Client: The target is a DUF1330 domain-containing protein from Citrobacter sp. C1: MFKKNLLVVLTACTLIFTSAAPAHSVEVTSHAYVIANYDIKDPTIYQKYKDVAGPLVQKYNGKVTVFNESVKAKEGRPHSLFAIAEFPSIEYAERFYNSPEYTAVKKLRVASTDGWVIITKGN

The starting nanobody, numbered sequentially, is: QVQLVESGGGSVQAGGSLRLSCAASGSIFDIVGMGWYRQAPGKQRELVAAIYLGILTDYADFVKGRFTISRDNAKNTVYLQMNSLKPEDTAVYYCKALVVIDEIYQRSRNYWGQGTQVTVSS

Backbone model:
Amino acid sequence: MFKKNLLVVLTACTLIFTSAAPAHSVEVTSHAYVIANYDIKDPTIYQKYKDVAGPLVQKYNGKVTVFNESVKAKEGRPHSLFAIAEFPSIEYAERFYNSPEYTAVKKLRVASTDGWVIITKGN
Amino acid sequence: QVQLVESGGGSVQAGGSLRLSCAASGSIFDIVGMGWYRQAPGKQRELVAAIYLGILTDYADFVKGRFTISRDNAKNTVYLQMNSLKPEDTAVYYCKALVVIDEIYQRSRNYWGQGTQVTVSS
Repeated sequence: MFKKNLLVVLTACTLIFTSAAPAHSVEVTSHAYVIANYDIKDPTIYQKYKDVAGPLVQKYNGKVTVFNESVKAKEGRPHSLFAIAEFPSIEYAERFYNSPEYTAVKKLRVASTDGWVIITKGN
Repeated sequence: QVQLVESGGGSVQAGGSLRLSCAASGSIFDIVGMGWYRQAPGKQRELVAAIYLGILTDYADFVKGRFTISRDNAKNTVYLQMNSLKPEDTAVYYCKALVVIDEIYQRSRNYWGQGTQVTVSS
């Protein structure tokens, strides 16, 4: 008789401790950012990039929060165009960047600009 | 390396039609866009039509709907259908390919065909 009660207590304790903790250890997911700084070398090709890439950011749950073609340099030697697309998380940003659609479209940016693009988490 | 071979040039009467072809070979997977340029005697080389990513087209204003650019992705070939040809369309027509040669270092290059003559007589 006591053998059944001991198994129930041990089973409940082990299952409760192992199944509950991992699912709720994640805090609020940080936003992530695709950040670009470059000069436009071919405005005609670059315009085609903009026309396709803008809607594609939205399709992948992003938002362009900064887009300035003539930034005010304070220190260093930045390129003139600065852009930030904000995404709900690093996973969303990576999904956009590695998407089949963006993999094709980014070639227009590469061919029409000189600079850099990064992805980073926020705080 | 990308190589471009144009064909379909020749002589035609005003109002006639020609179809130019440009076949790309070599490192073709990094072609971003292809297009047609022309150069008449004593003039600068000028854009006629371009196609990017196989679907995004651009035309010079003087085309006025007379020419159509298209791409056969399976053959890596770009076509220029030229209708309602005029004597002022007489030129050497050059195929161009824009190639991304290195995405990490952001390098691209233009490759040109050798040109094909188009002559439109009155």

Consultant: All structures here, and all judgments of whether binding rises, falls or holds, are computed rather than measured.

Client: Binder Leu53 in CDR2 rests on target Ala104, Val105 and Leu108, Asp58 on target Lys48, and both Leu98 and Ser108 in CDR3 on target Ala111. Could Leu53 to Ser, Asp58 to Glu, Leu98 to Phe and Ser108 to Asn boost binding?

Consultant: No, predicted binding falls sharply, and no reliable complex emerges. Losing leucine's hydrophobic cover may contribute, but the substitutions cannot be judged separately.

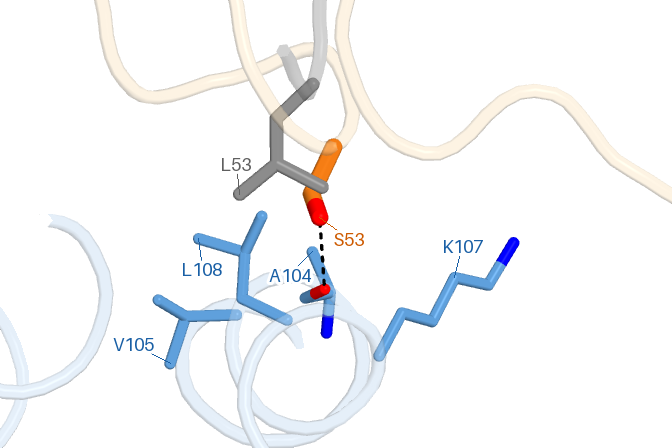
Leu53 to Ser near target Ala104, Val105 and Leu108, with the old side chain gray, the new orange and target residues blue. Each close-up shows one of several predicted models, with close polar atoms joined by dashes; the discussion ignores those that don't recur across predictions.

Client: Binder Tyr52 in CDR2 lies against target Ile45, Lys48 and Leu108. Does Tyr52 to Asp strengthen binding?

Consultant: No, predicted binding gets much weaker, with no dependable pose. The ring probably covers a nonpolar patch between helices, which a short, charged side chain cannot do.

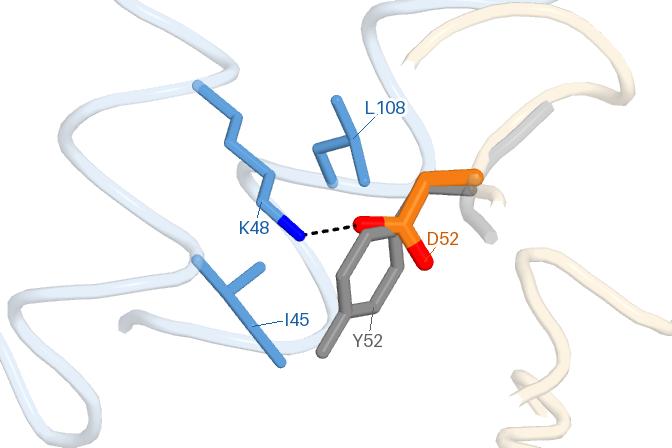
Tyr52 to Asp beside target Ile45, Lys48 and Leu108.

Client: In CDR3, Val100 touches target Lys107 and Val110, and Glu103 forms a salt bridge with target Lys106. Do Val100 to Thr and Glu103 to Arg weaken or strengthen the grip?

Consultant: They are predicted to weaken it greatly, leaving placement uncertain. Arginine may repel the lysine, while threonine makes a hydrophobic contact more polar; either could matter.

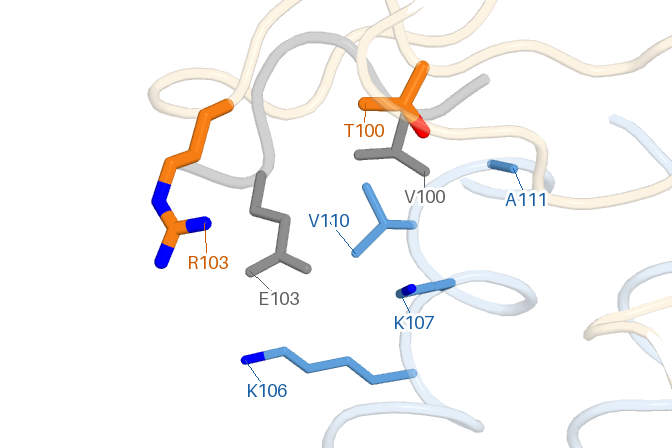
Val100 to Thr and Glu103 to Arg near target Lys106, Lys107 and Val110.

Client: Binder Arg109 in CDR3 has no persistent target contact. How does Arg109 to Ala rank against the running best?

Consultant: They look equivalent in the predictions. Alanine makes no lasting contact either, so this side chain probably contributes little. The starting design stays.

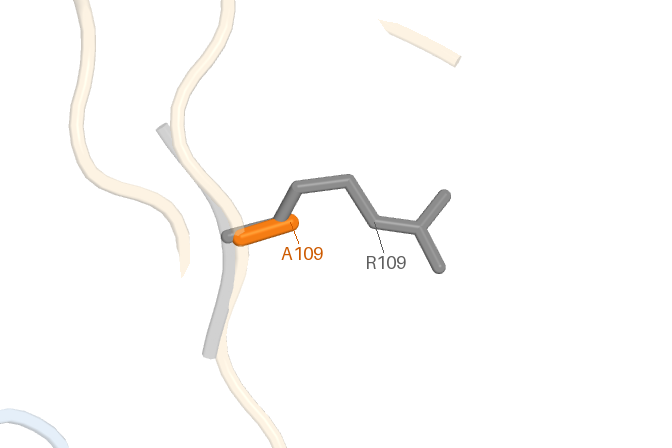
Arg109 to Ala, with no target residue close enough to draw.

Client: Phe29 in CDR1 hydrogen-bonds through its backbone to target Lys107, and binder Ser108 touches target Ala111. Does the mutant with Phe29 to Asp and Ser108 to Lys outperform the running best?

Consultant: Yes, in predicted binding, and it becomes the running best. The new lysine forms a salt bridge with target Asp114, hydrogen-bonds to the backbone of target Val110 and Thr113, and touches Val110 and Ala111. Asp29 has no stable contact, and binder Leu53 leaves target Ala104 and Val105. The lysine's reach plausibly helps, though neither substitution is tested alone.

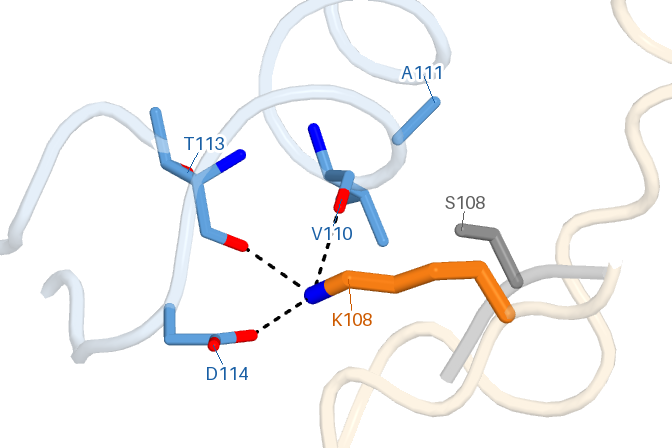
Ser108 to Lys among target Val110, Ala111, Thr113 and Asp114.

Client: Binder Leu53 now rests only on target Leu108. Could Leu53 to Val boost binding?

Consultant: No, it is predicted to reduce binding. Valine touches the same leucine, so the contacts do not explain the drop.

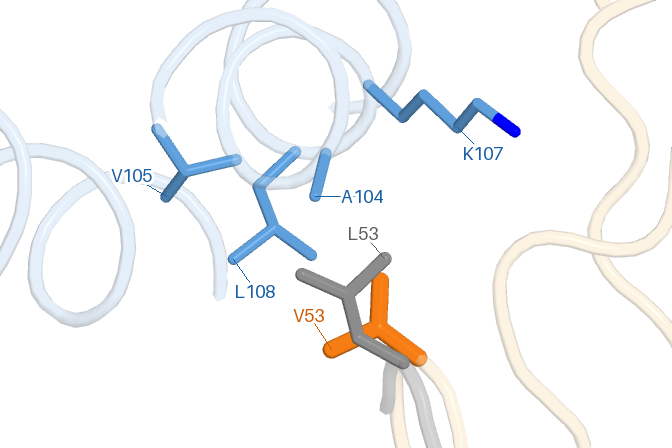
Leu53 to Val near target Ala104, Val105 and Leu108.

Client: Alongside that Leu53 contact, binder Leu56 grazes target Lys48 and Leu108, Gln106 touches target Val110, and binder Lys108 has its salt bridge and backbone bonds. Do Leu53 to Val, Leu56 to Gln, Gln106 to Tyr and Lys108 to Thr strengthen binding?

Consultant: Yes, predicted binding strengthens, and all four carry forward. Tyr106 hydrogen-bonds to target Arg109 and lies across target Val110, Thr113, Asp114 and Gly115. Gln56 bonds to the backbone of target Lys48, and binder Asp58 gains a salt bridge to that lysine. Val53 stays on target Leu108, while Thr108 keeps only target Ala111. Tyrosine may take over the lysine's role at this loop, but no single substitution can be credited.

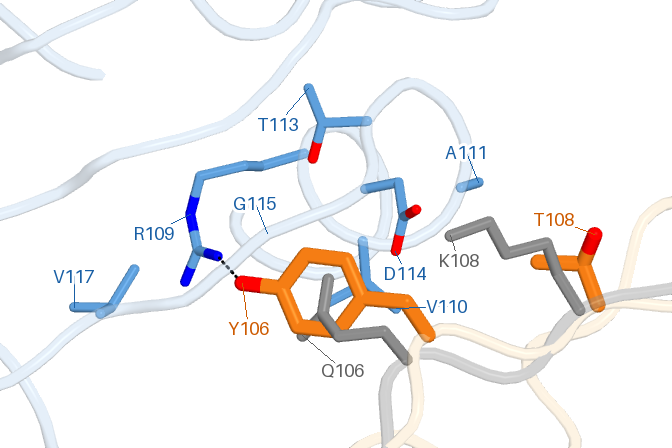
Gln106 to Tyr and Lys108 to Thr along target Arg109, Val110, Ala111 and Asp114.

Client: Binder Asp29 and Asp30 brush target Lys107, Tyr52 covers its patch, and Leu98 skims target Ile45 and Ala111. What do Asp29 to Ser, Asp30 to Ile, Tyr52 to Pro and Leu98 to Arg do to the grip?

Consultant: They weaken it severely in the predictions, with no credible pose. Losing the ring is a likely contributor, and proline may also distort CDR2.

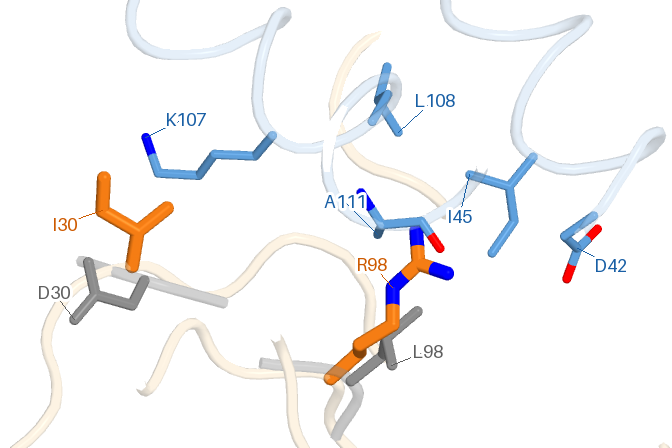
Leu98 to Arg and Asp30 to Ile, overlaid on the earlier pose, near target Ile45, Lys107 and Ala111.

Client: Val32 in CDR1 touches target Lys107, Leu108 and Ala111, and binder Thr108 also touches Ala111. Which ranks higher, the running best or Val32 to Glu with Thr108 to Phe?

Consultant: The running best is predicted to bind far more strongly; the mutant has no trustworthy placement. Glutamate may bury a charge against nonpolar helix residues, or phenylalanine may crowd the interface.

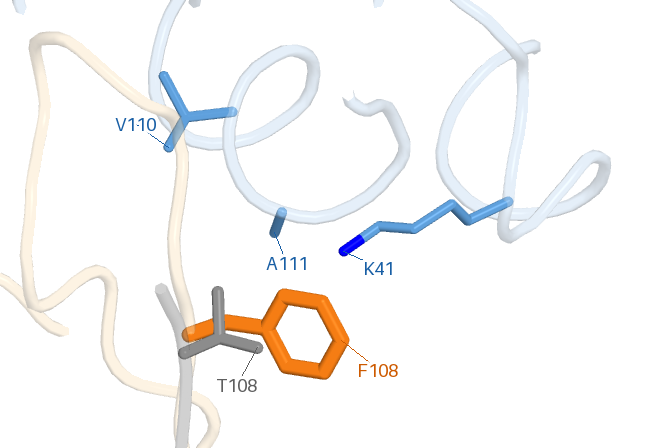
Thr108 to Phe, overlaid on the earlier pose, near target Lys41, Val110 and Ala111.

Client: Binder Asp30 and Leu98 make glancing contacts, Tyr52 covers its patch, and Tyr106 spans the target loop. Does the mutant with Asp30 to Phe, Tyr52 to Lys, Leu98 to Phe and Tyr106 to Leu outperform the running best?

Consultant: No, it is predicted to underperform badly and finds no convincing pose. Both tyrosines go, and the new lysine may repel target Lys48, but the causes are entangled.

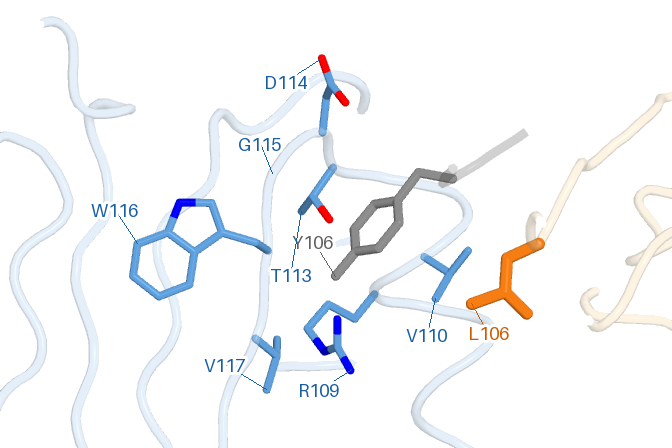
Tyr106 to Leu, overlaid on the earlier pose, near target Arg109, Thr113 and Asp114.

Client: Binder Tyr52 and Gln56 both touch target Lys48, the glutamine also bonding to its backbone. Could Tyr52 to Gln and Gln56 to Glu boost binding?

Consultant: No, binding is expected to drop steeply, and the pose is unresolved. Glutamate cannot donate a hydrogen bond to a backbone carbonyl, and the ring is missing again; both may hurt.

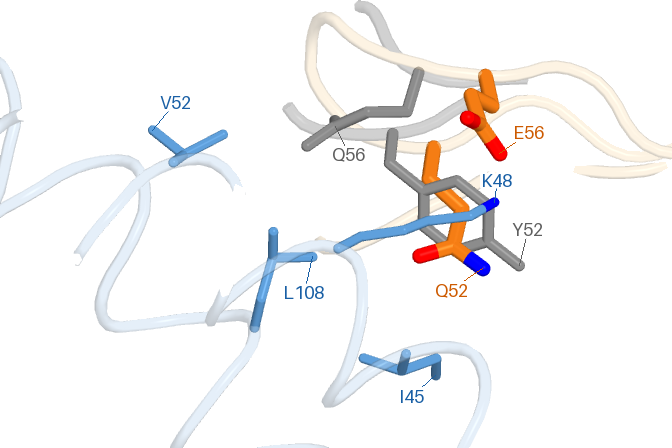
Tyr52 to Gln and Gln56 to Glu near target Ile45, Lys48 and Leu108.

Client: Binder Tyr52 reaches target Ile45, Lys48 and Leu108, while Tyr106 bonds to target Arg109 and covers the neighboring loop. Do Tyr52 to Leu and Tyr106 to Phe strengthen binding?

Consultant: No, predicted binding gets far weaker. Leu52 misses target Ile45, Phe106 loses target Arg109 and Val110, and binder Gln56 loses its hydrogen bond. Hydrophobicity alone seems insufficient at one or both positions.

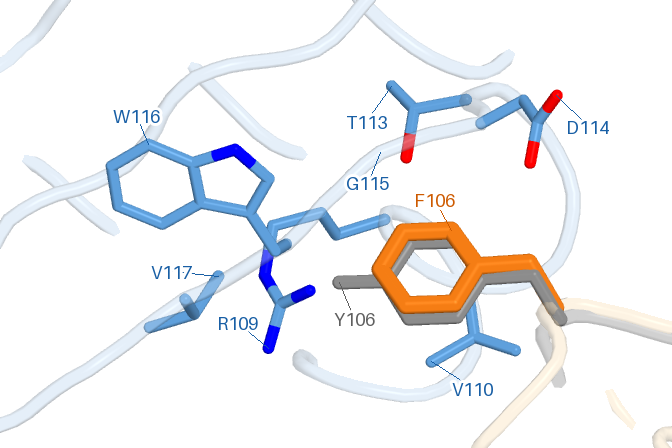
Tyr106 to Phe near target Arg109, Val110, Thr113 and Asp114.

Client: With binder Tyr106 still against target Arg109 and the loop, does Tyr106 to His weaken or strengthen the grip?

Consultant: It strengthens the predicted grip and becomes the running best. Histidine touches target Val110 and Thr113, hydrogen-bonds to both the side chain and backbone of Thr113, and bonds through its own backbone to target Lys41. The Arg109 bond goes, but a compact polar ring apparently suits this loop better.

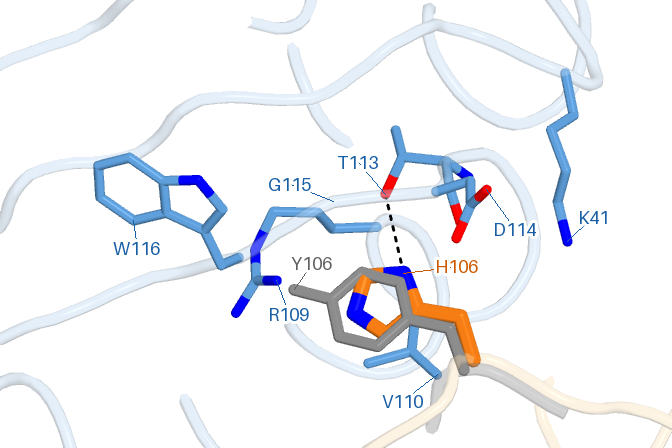
Tyr106 to His near target Lys41, Arg109, Val110 and Thr113.

Client: Binder Val100 sits against target Val110. How does Val100 to Leu rank against the running best?

Consultant: The running best is predicted to bind more strongly. Leucine adds contact with target Lys107, and binder His106 gains a bond to the backbone of target Val110, so the contacts leave the loss unexplained.

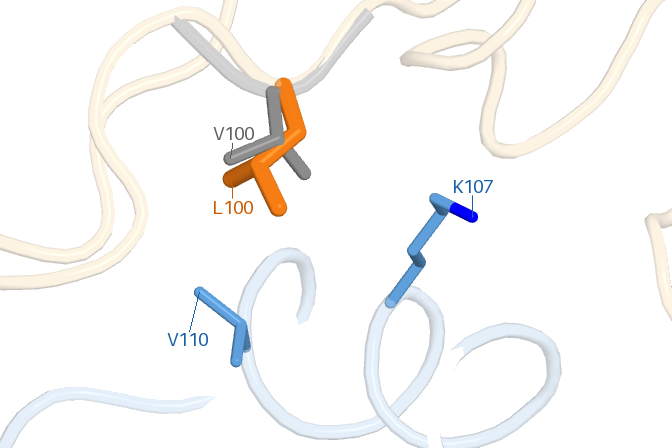
Val100 to Leu beside target Lys107 and Val110.

Client: Binder Asp29 now bonds through its backbone to target Lys107, Val32 and Tyr52 share target Leu108, and Val100 touches target Val110. Does the mutant with Asp29 to Asn, Val32 to Thr, Tyr52 to Asp and Val100 to Ile outperform the running best?

Consultant: No, it falls far short in the predictions. Asn29 keeps the bond and Ile100 adds target Lys107, but Thr32 loses target Leu108 and Ala111, and Asp52 loses target Ile45 and Lys48. Thinner hydrophobic packing is the likely cost.

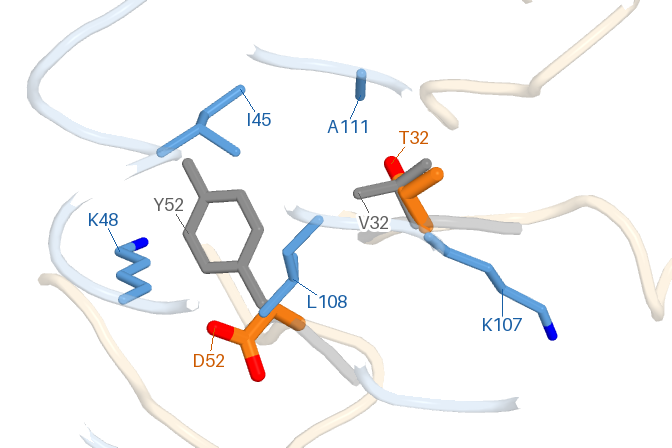
Val32 to Thr and Tyr52 to Asp near target Ile45, Lys48, Leu108 and Ala111.

Client: Binder Val100 and His106 both touch target Val110, with histidine also bonded to target Lys41 and Thr113. Could Val100 to Leu and His106 to Gln boost binding?

Consultant: No, they are predicted to reduce it. Leucine stays on target Val110, and glutamine keeps those bonds while adding others to the backbone of target Val110 and Gly115. Leucine already fares worse alone, so glutamine's share is unclear.

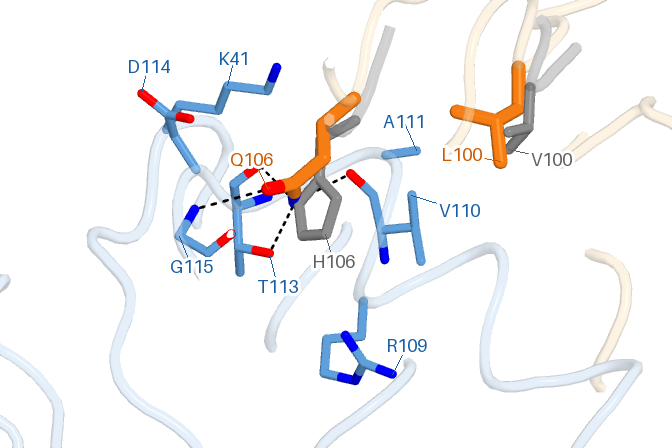
His106 to Gln and Val100 to Leu near target Lys41, Val110, Thr113 and Gly115.

Client: Binder His106 holds those same partners, while binder Asn110 in CDR3 has no lasting contact. Do His106 to Gln and Asn110 to Asp strengthen binding?

Consultant: No, predicted binding weakens. Glutamine bonds to target Val110, Thr113 and Gly115 but loses Lys41, and Asp110 makes no stable contact. A flexible side chain may cost more to hold in place than a ring, though the added charge could also matter.

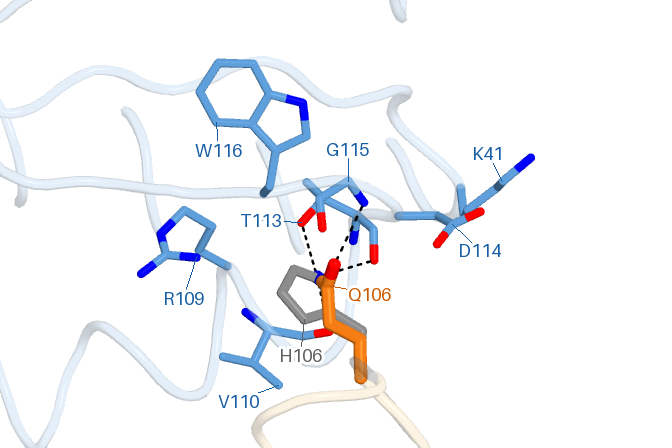
His106 to Gln near target Lys41, Val110, Thr113 and Gly115.

Client: Which design is best overall?

Consultant: The one carrying Phe29 to Asp, Leu53 to Val, Leu56 to Gln, Gln106 to His and Ser108 to Thr: QVQLVESGGGSVQAGGSLRLSCAASGSIDDIVGMGWYRQAPGKQRELVAAIYVGIQTDYADFVKGRFTISRDNAKNTVYLQMNSLKPEDTAVYYCKALVVIDEIYHRTRNYWGQGTQVTVSS

It is predicted to bind far better than the start, with moderate confidence in its interface.

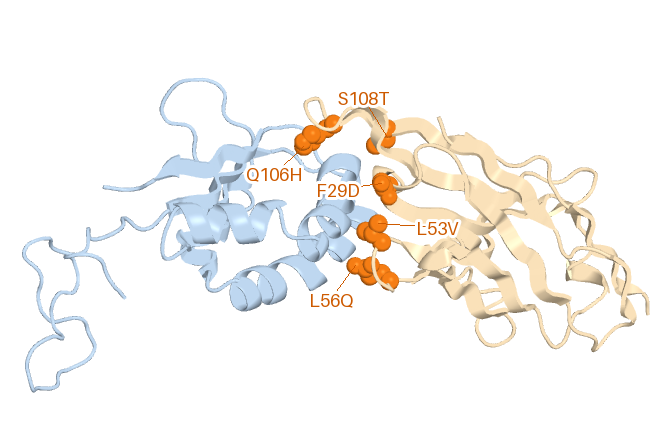
The final complex, target pale blue and binder pale orange, with side chains that differ from the start as orange spheres.

Client: What does this target want from a binder?

Consultant: The predictions favor hydrophobic cover on its helices, with polar partners around it. Binder Tyr52 spans target Ile45, Lys48 and Leu108, and every mutant replacing it fares far worse. Valines at binder positions 32, 53 and 100 pack along target Ala104 to Ala111, although Val53 succeeds only with other substitutions.

At the edges, binder Asp58 and Glu103 offer negative charge to target Lys48 and Lys106, Gln56 bonds to the backbone of Lys48, and Asp29 uses its own backbone to hold target Lys107. The loop at target Thr113 favors a small polar ring at binder position 106, with Thr108 nearby on target Ala111.

The predictions argue against losing Tyr52 or enlarging Val100 and, less certainly, against polar residues at binder position 32 or positive charge facing the target's lysines. Extra contacts alone do not guarantee better predicted binding.